The target is a LytTr family transcriptional regulator from Lactobacillales.

Target sequence: MEILPVKTAVRTELLRVSDLILVDVDGTSLILETTNGRLNTTDRLYKFREHLANPDFVQVSKHALININHLKSLENSFSGNMLAMLTNDVTTNVSRRYLSDLEKALGL

Starting nanobody, numbered sequentially along the chain: EVQLVESGGGLVQAGGSLRLFCAASGFTSSSRIDAWLRQAPGKRREWVALIFALGGLSYADSVKDRFTISRDNAKNTVSLQMNSLKPEDTAIYFCARRVPGRKPLWGQGTQVTVSS

The two are predicted to dock like this:
């Protein structure tokens, strides 16, 4: 079982990696959508991805990293991008540039 | 060590049906991702159907409403029901599996040939 310490504004939270659904950039912060709620940490996405170093996490846009084990479906969006539907009604766009990376990770 | 073995391929007339099976030896996980892909002569491998870890299904547009992917966890198998087959469905069909925390695995493939 993999545990990730997450420094928030008020404390360090111990996050079970399997509970992490989505990492999204919000300015200078990362928003972490988890099964137990949302956490915020100050970090850059590429650094967070390097420290996480987990093959189940795939970058799907400039600003978002998803856990493919939380992926429920991929749907077409109005813009021709894909929409990733995740657990807890979390969603994020998959940019065309990143679609091949997602497909490869899924075994496609 | 997990191995994937496809079966059920063969020659079939256009408009006919065929069912492919993918047997896995070794450990199975209910949180796995299963897929079918195909590769026609001279073409890139393309995905056909996918079952996400949480059970959601996705199909390529070219096979939607004609093909059905399913899994049987008790037998550790994945299948692909192919109906209303067309000559353009002719390809080597591969199953793929991804278990959490591991890279995807692919089988050796099974040939499907659809004659006119």
């Amino acid at each position: 079982m993999e545990i990730l310490p997450v420094k928030t504004a008020v404390r360090t939270e111990l996050l079970r990696v399997s509970d992490l659904i989505l990492v999204d950039v919000d300015g200078t912060s990362l928003i972490l959508e988890t099964t137990n709620g949302r956490l915020n940490t100050t970090d850059r996405l590429y650094k967070f991805r390097e420290h996480l170093a987990n093959p189940d996490f795939v970058q799907v846009s400039k600003h978002a990293l998803i856990n493919i084990n939380h992926l429920k479906s991929l749907e077409n969006s109005f813009s021709g991008n894909m929409l990733a539907m995740l657990t807890n009604d979390v969603t994020t766009n998959v940019s065309r540039r990143y679609l091949s990376d997602l497909e490869k990770a899924l075994g496609l | 060590e997990v191995q994937l073995v496809e079966s059920g391929g063969g020659l079939v007339q256009a408009g006919g049906s065929l069912r492919l099976f993918c047997a896995a030896s070794g450990f199975t996980s209910s949180s796995r991702i299963d897929a079918w892909l195909r590769q026609a002569p001279g073409k890139r491998r393309e995905w056909v159907a996918l079952i996400f870890a949480l059970g959601g299904l996705s199909y390529a547009d070219s096979v939607k409403d004609r093909f059905t992917i399913s899994r049987d966890n008790a037998k550790n198998t994945v299948s692909l029901q192919m109906n209303s087959l067309k000559p353009e469905d002719t390809a080597i069909y591969f199953c793929a599996r991804r278990v959490p925390g591991r890279k995807p695995l692919w089988g050796q493939g099974t040939q499907v040939t659809v004659s006119s």

All structures and binding changes described here are computed predictions, not experimental observations.

What happens when the binder takes R32P in CDR1, with P100S and G101H in CDR3?

Result: Predicted affinity rises sharply, and this candidate becomes the parent sequence. S100 trades proline's packing against target N69 for a hydrogen bond to target D56. H101 keeps glycine's backbone bond to D56 and adds hydrogen bonds to target E2 and N54. Position 32 has no stable contact either way, so the polar additions are the likelier, though untested, explanation.

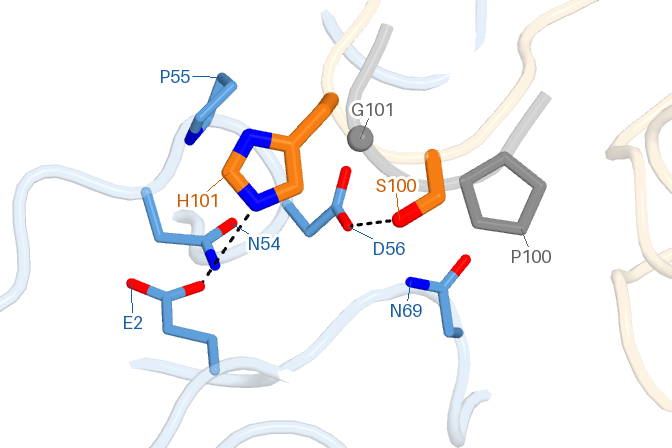
G101H and P100S near target E2, N54, D56 and N69, with old side chains gray, new ones orange and target residues blue. Each close-up shows one of several predicted models, with close polar atoms joined by dashes; the discussion ignores those that don't recur across predictions.

How does the binder fare with A53D and L54P in CDR2, plus R98Y in CDR3?

Result: The predicted loss is large, with no reliable binding pose. In the parent sequence, R98 forms a salt bridge with target D56 and hydrogen-bonds to the backbone of P55 and A105. Tyrosine lacks the charge for that bridge, though changing the residues against target N69 and H70 may also contribute.

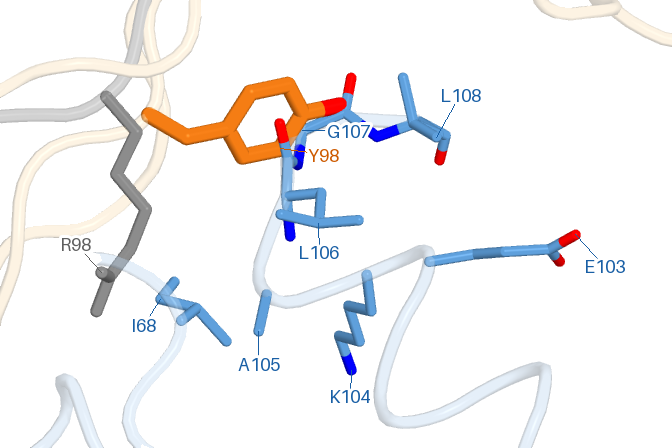
R98Y, overlaid on the parent pose, near target I68 and A105.

What about L54Q in CDR2 with K103P in CDR3?

Result: The pair is predicted to be harmless but no real help, and is not kept. Glutamine retains leucine's contact with target H70, reaches K72 and T87, and hydrogen-bonds to the N69 backbone. Position 103 holds no lasting contact. The added interactions do not translate into a gain.

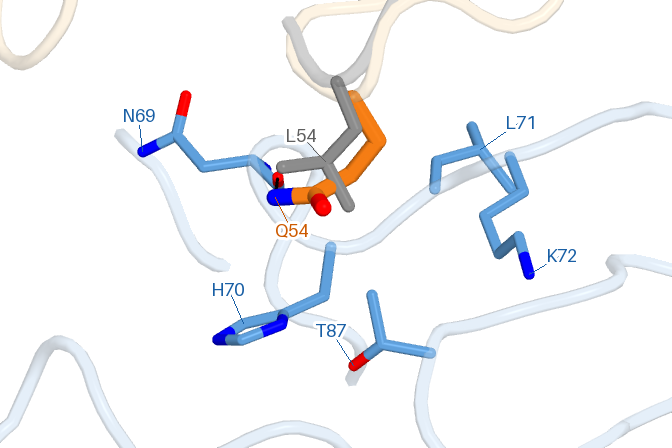
L54Q beside target N69, H70, K72 and T87.

How do the CDR2 edits A53S and G56E play out?

Result: Predicted affinity falls. Serine rests against target N69 as alanine does, and glutamate packs against target K72, which glycine only grazes. These contacts do not explain the loss, though giving up glycine's backbone freedom might.

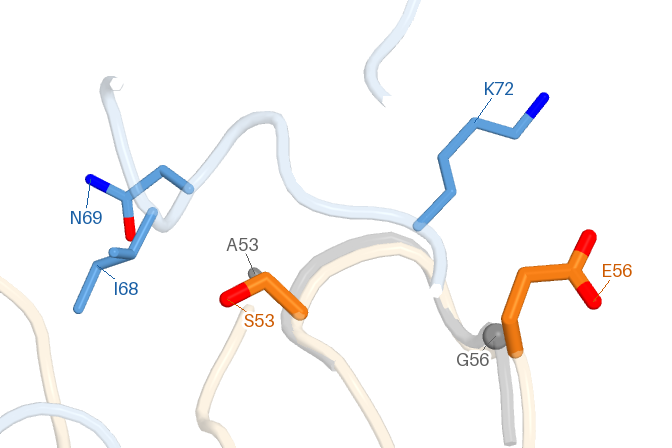
A53S and G56E near target N69 and K72.

What follows from combining L54H, H101K and P104Y?

Result: The predicted effect is strongly negative, and the binder's placement becomes uncertain. The edits replace the residues touching target H70, N54 and G107, respectively. Flexible lysine may be a poor substitute for histidine's ring, and tyrosine is much bulkier than proline, but neither can be singled out.

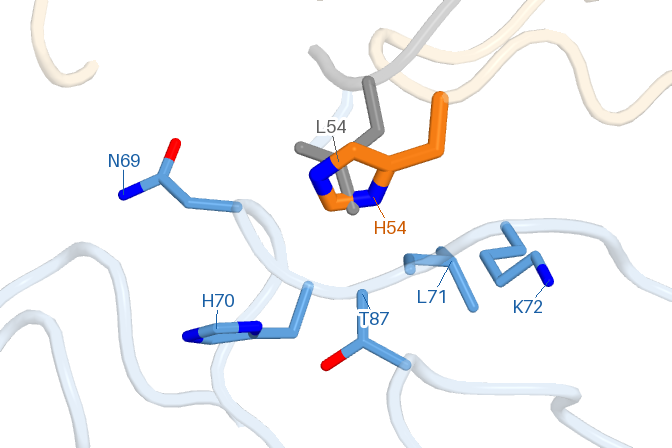
L54H near target H70, K72 and T87.

Suppose CDR2 takes L50R, F52R and L54F?

Result: Predicted affinity drops steeply, leaving no dependable pose. Binder L50 normally meets target L108, while F52 lies across the target stretch from L71 to L74. Arginines plausibly suit these partly hydrophobic surfaces poorly, especially beside the positive K72.

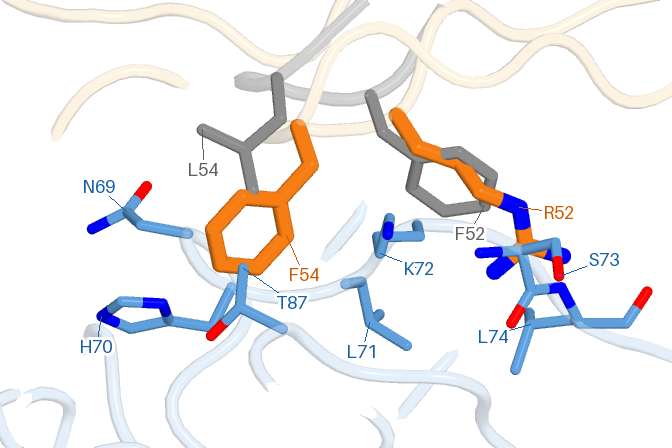
L54F and F52R, overlaid on the parent pose, near target H70 to L74.

And if CDR2 instead takes L54Q, L57I and S58L?

Result: This is a predicted gain, and all three edits enter the parent sequence. Q54 again bonds to the target's N69 backbone, while I57, like the leucine before it, has no stable contact. L58 packs against target L74, which serine merely brushes. Since the earlier candidate with L54Q is neutral, this hydrophobic contact is a plausible contributor.

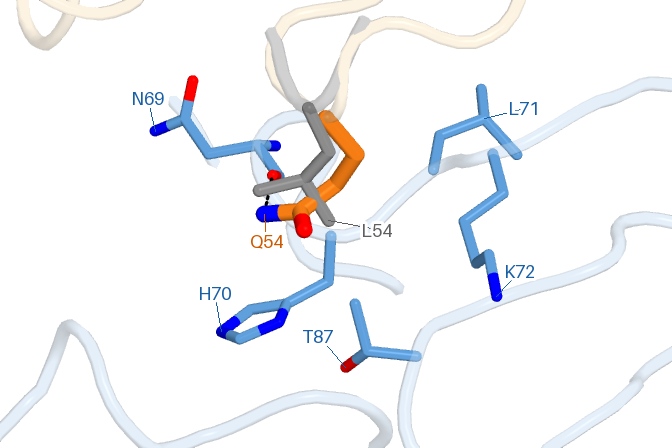
L54Q among target N69, H70, L71, K72 and T87.

What do F52L, R98H and S100F do together?

Result: They are predicted to be very harmful, and no convincing complex emerges. Leucine offers less surface than phenylalanine to target L71 through L74. The other edits remove the salt bridge and a hydrogen bond to target D56, probably leaving that acid poorly partnered.

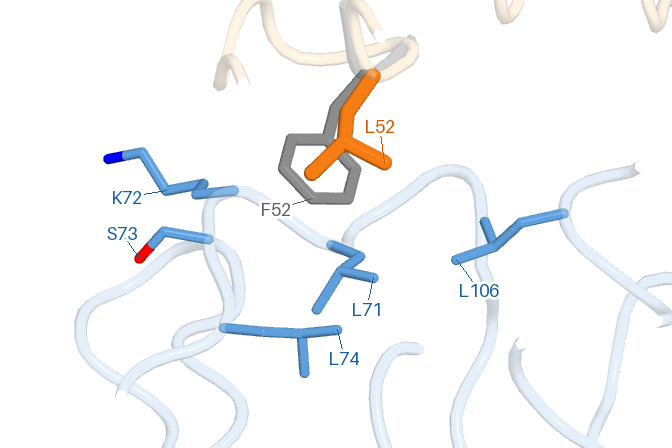
F52L near target L71, K72, S73 and L74.

How does the interface respond to I33W, F52E and R98M?

Result: A large predicted loss follows, without a trustworthy pose. Binder I33, in CDR1, sits against target I68 and L106, where tryptophan may be too big. Glutamate replaces an aromatic packing surface with a charge, and methionine cannot supply arginine's polar bonds.

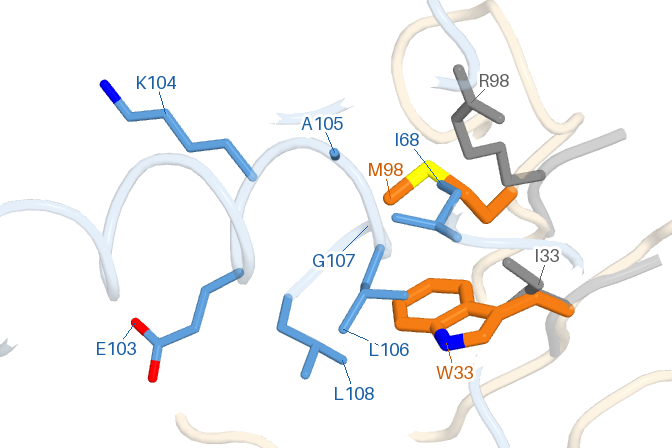
R98M and I33W, overlaid on the parent pose, near target I68, A105 and L106.

What if F52E comes with I33F and G56L?

Result: Predicted affinity again falls a long way, and the pose is unresolved. Binder R98 is intact this time, so keeping it is not enough. Losing the F52 ring may be responsible, as may extra bulk near target I68, L106 or K72.

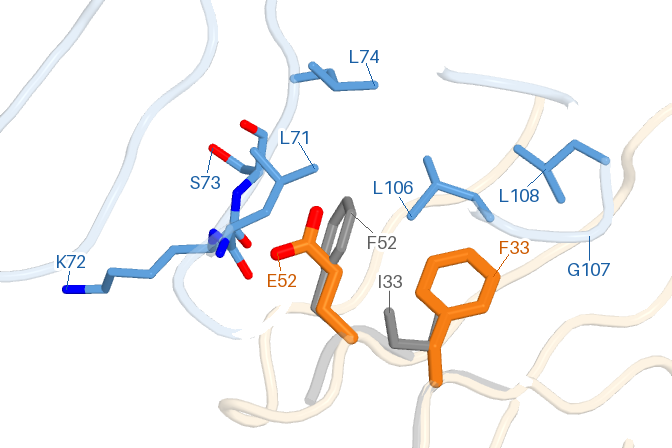
F52E and I33F, overlaid on the parent pose, near target L71 to L74 and L106.

Where do A53I and R98G lead?

Result: The predicted effect is heavily negative, with no settled binding mode. Glycine removes the entire side chain that links target P55, D56, I68 and A105. Isoleucine also adds a branched group where a small alanine meets target N69.

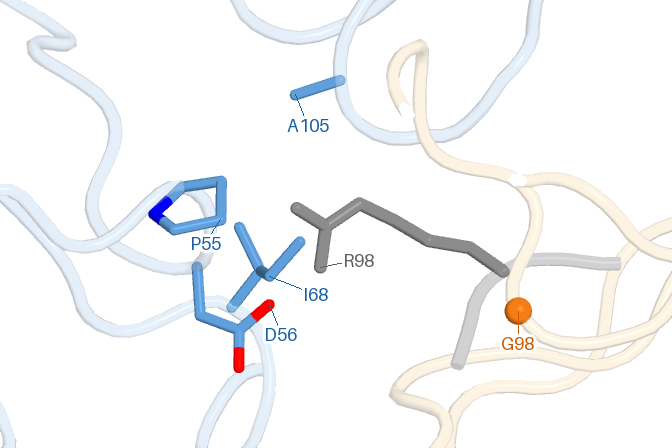
R98G near target P55, D56, I68 and A105.

What comes of pairing L50I with K103P?

Result: Predicted affinity rises, and both edits join the parent sequence. Isoleucine packs against target L108 just as leucine does, and position 103 still has no steady partner. The contacts leave the gain unexplained; a snugger fit or a stiffer CDR3 are possibilities.

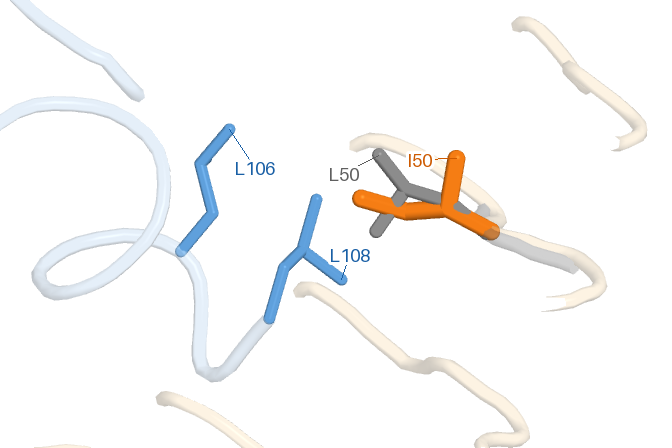
L50I beside target L106 and L108.

How about I50V, F52W and Q54A, all in CDR2?

Result: The set is predicted to be severely harmful and yields no credible pose. Valine offers less surface to target L108, tryptophan needs more room along L71 to S73, and alanine cannot make glutamine's bond to N69. Keeping position 52 aromatic does not suffice in this combination.

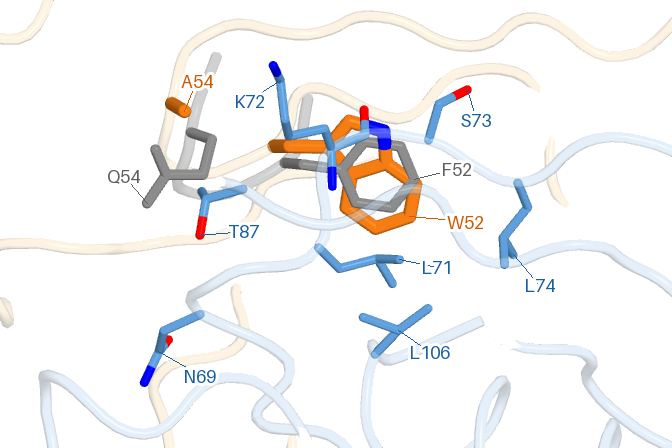
F52W and Q54A, overlaid on the parent pose, near target N69, L71, K72 and T87.

What happens with I57T, S100P and H101G?

Result: The predicted loss is large, although the binder still docks. Restoring the starting CDR3 residues removes S100's hydrogen bonds to target D56 and N69, and H101's to target N54. Packing against N69 and the backbone bond to D56 are what remain. Position 57 has no stable contact before or after, which supports the polar pair as the source of the first candidate's gain.

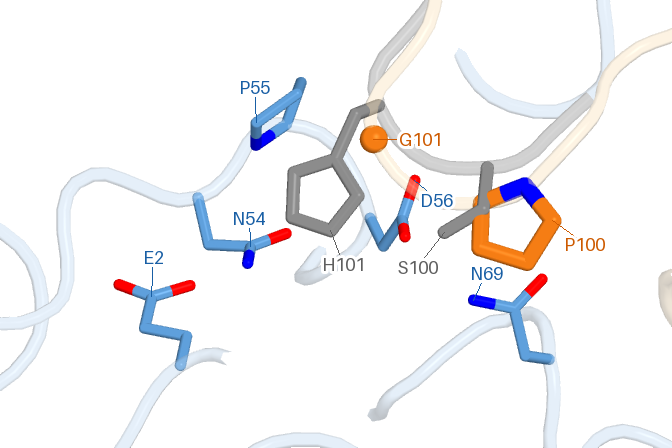
H101G and S100P near target N54, D56 and N69.

What is the effect of A53I, G56N and P104K?

Result: Predicted affinity falls sharply, and the docking is unreliable. The edits enlarge small CDR2 residues near target N69 and K72 and replace the proline lying against target G107. Crowding or altered loop shape could each be the cause.

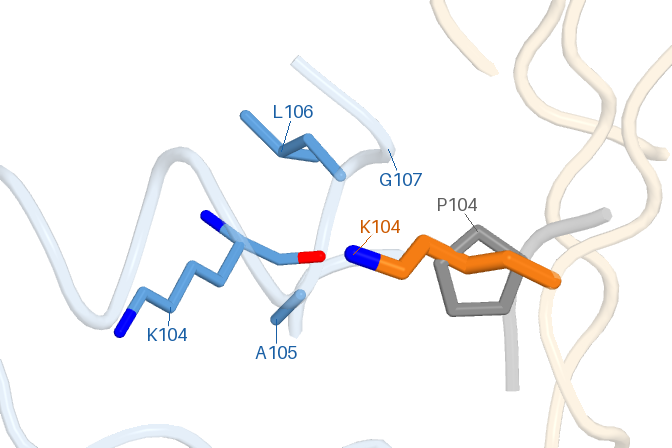
P104K, overlaid on the parent pose, near target K104 to G107.

How does a candidate with A35M, G56E and R98L fare?

Result: The predicted effect is strongly negative, with no clear pose. Binder A35 and G56 only skim target L108 and K72, but that need not mean there is room to grow. Leucine at 98 also forfeits arginine's salt bridge and hydrogen bonds.

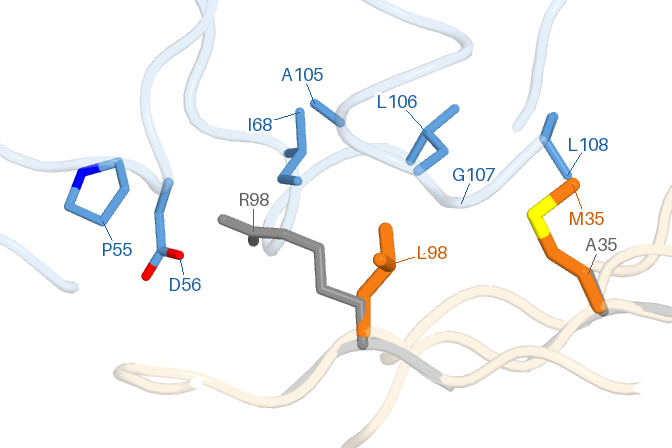
R98L and A35M, overlaid on the parent pose, near target D56, I68 and L108.

What about Q54D together with R98K?

Result: Another large predicted loss comes with an undetermined pose. Lysine keeps the positive charge but lacks the branched guanidinium group with which arginine engages target D56 and the P55 and A105 backbone. Aspartate, shorter than glutamine and lacking its amide, probably cannot bond to the N69 backbone and may share the blame.

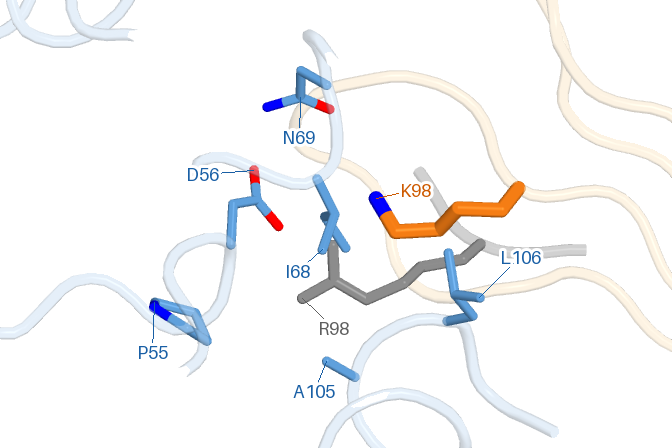
R98K near target P55, D56, I68 and A105.

The best design carries R32P, L50I, L54Q, L57I, S58L, P100S, G101H and K103P, for a large predicted gain over the start and a confidently modelled interface.

Final sequence: EVQLVESGGGLVQAGGSLRLFCAASGFTSSSPIDAWLRQAPGKRREWVAIIFAQGGILYADSVKDRFTISRDNAKNTVSLQMNSLKPEDTAIYFCARRVSHRPPLWGQGTQVTVSS

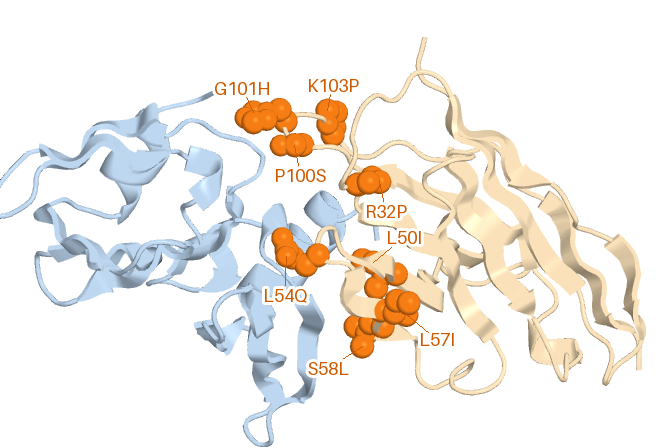
The final complex, with the target pale blue, the binder pale orange and side chains that differ from the start as orange spheres.

The predictions favor a polar CDR3 around target D56: arginine at binder position 98 for the salt bridge and backbone bonds, with serine at 100 and histidine at 101 extending the hydrogen bonding to target N69 and N54.

Elsewhere they favor hydrophobic packing. Binder I33 meets target I68 and L106; I50 and framework L37 and W47 meet target L108; and P104 and framework W106 meet target G107. In CDR2, F52 covers target L71 to S73, a small alanine at 53 touches N69, and Q54 bonds to the N69 backbone. Binder L58 arrives with a predicted gain, but its contact with target L74 is not evident in the final model.

The predictions argue against replacing binder R98 or F52, even with similar residues, placing charge against the target's leucines, or enlarging binder positions 33, 35, 53 and 56. Since the edits come in groups, these cautions are inferences from combinations rather than verdicts on single residues.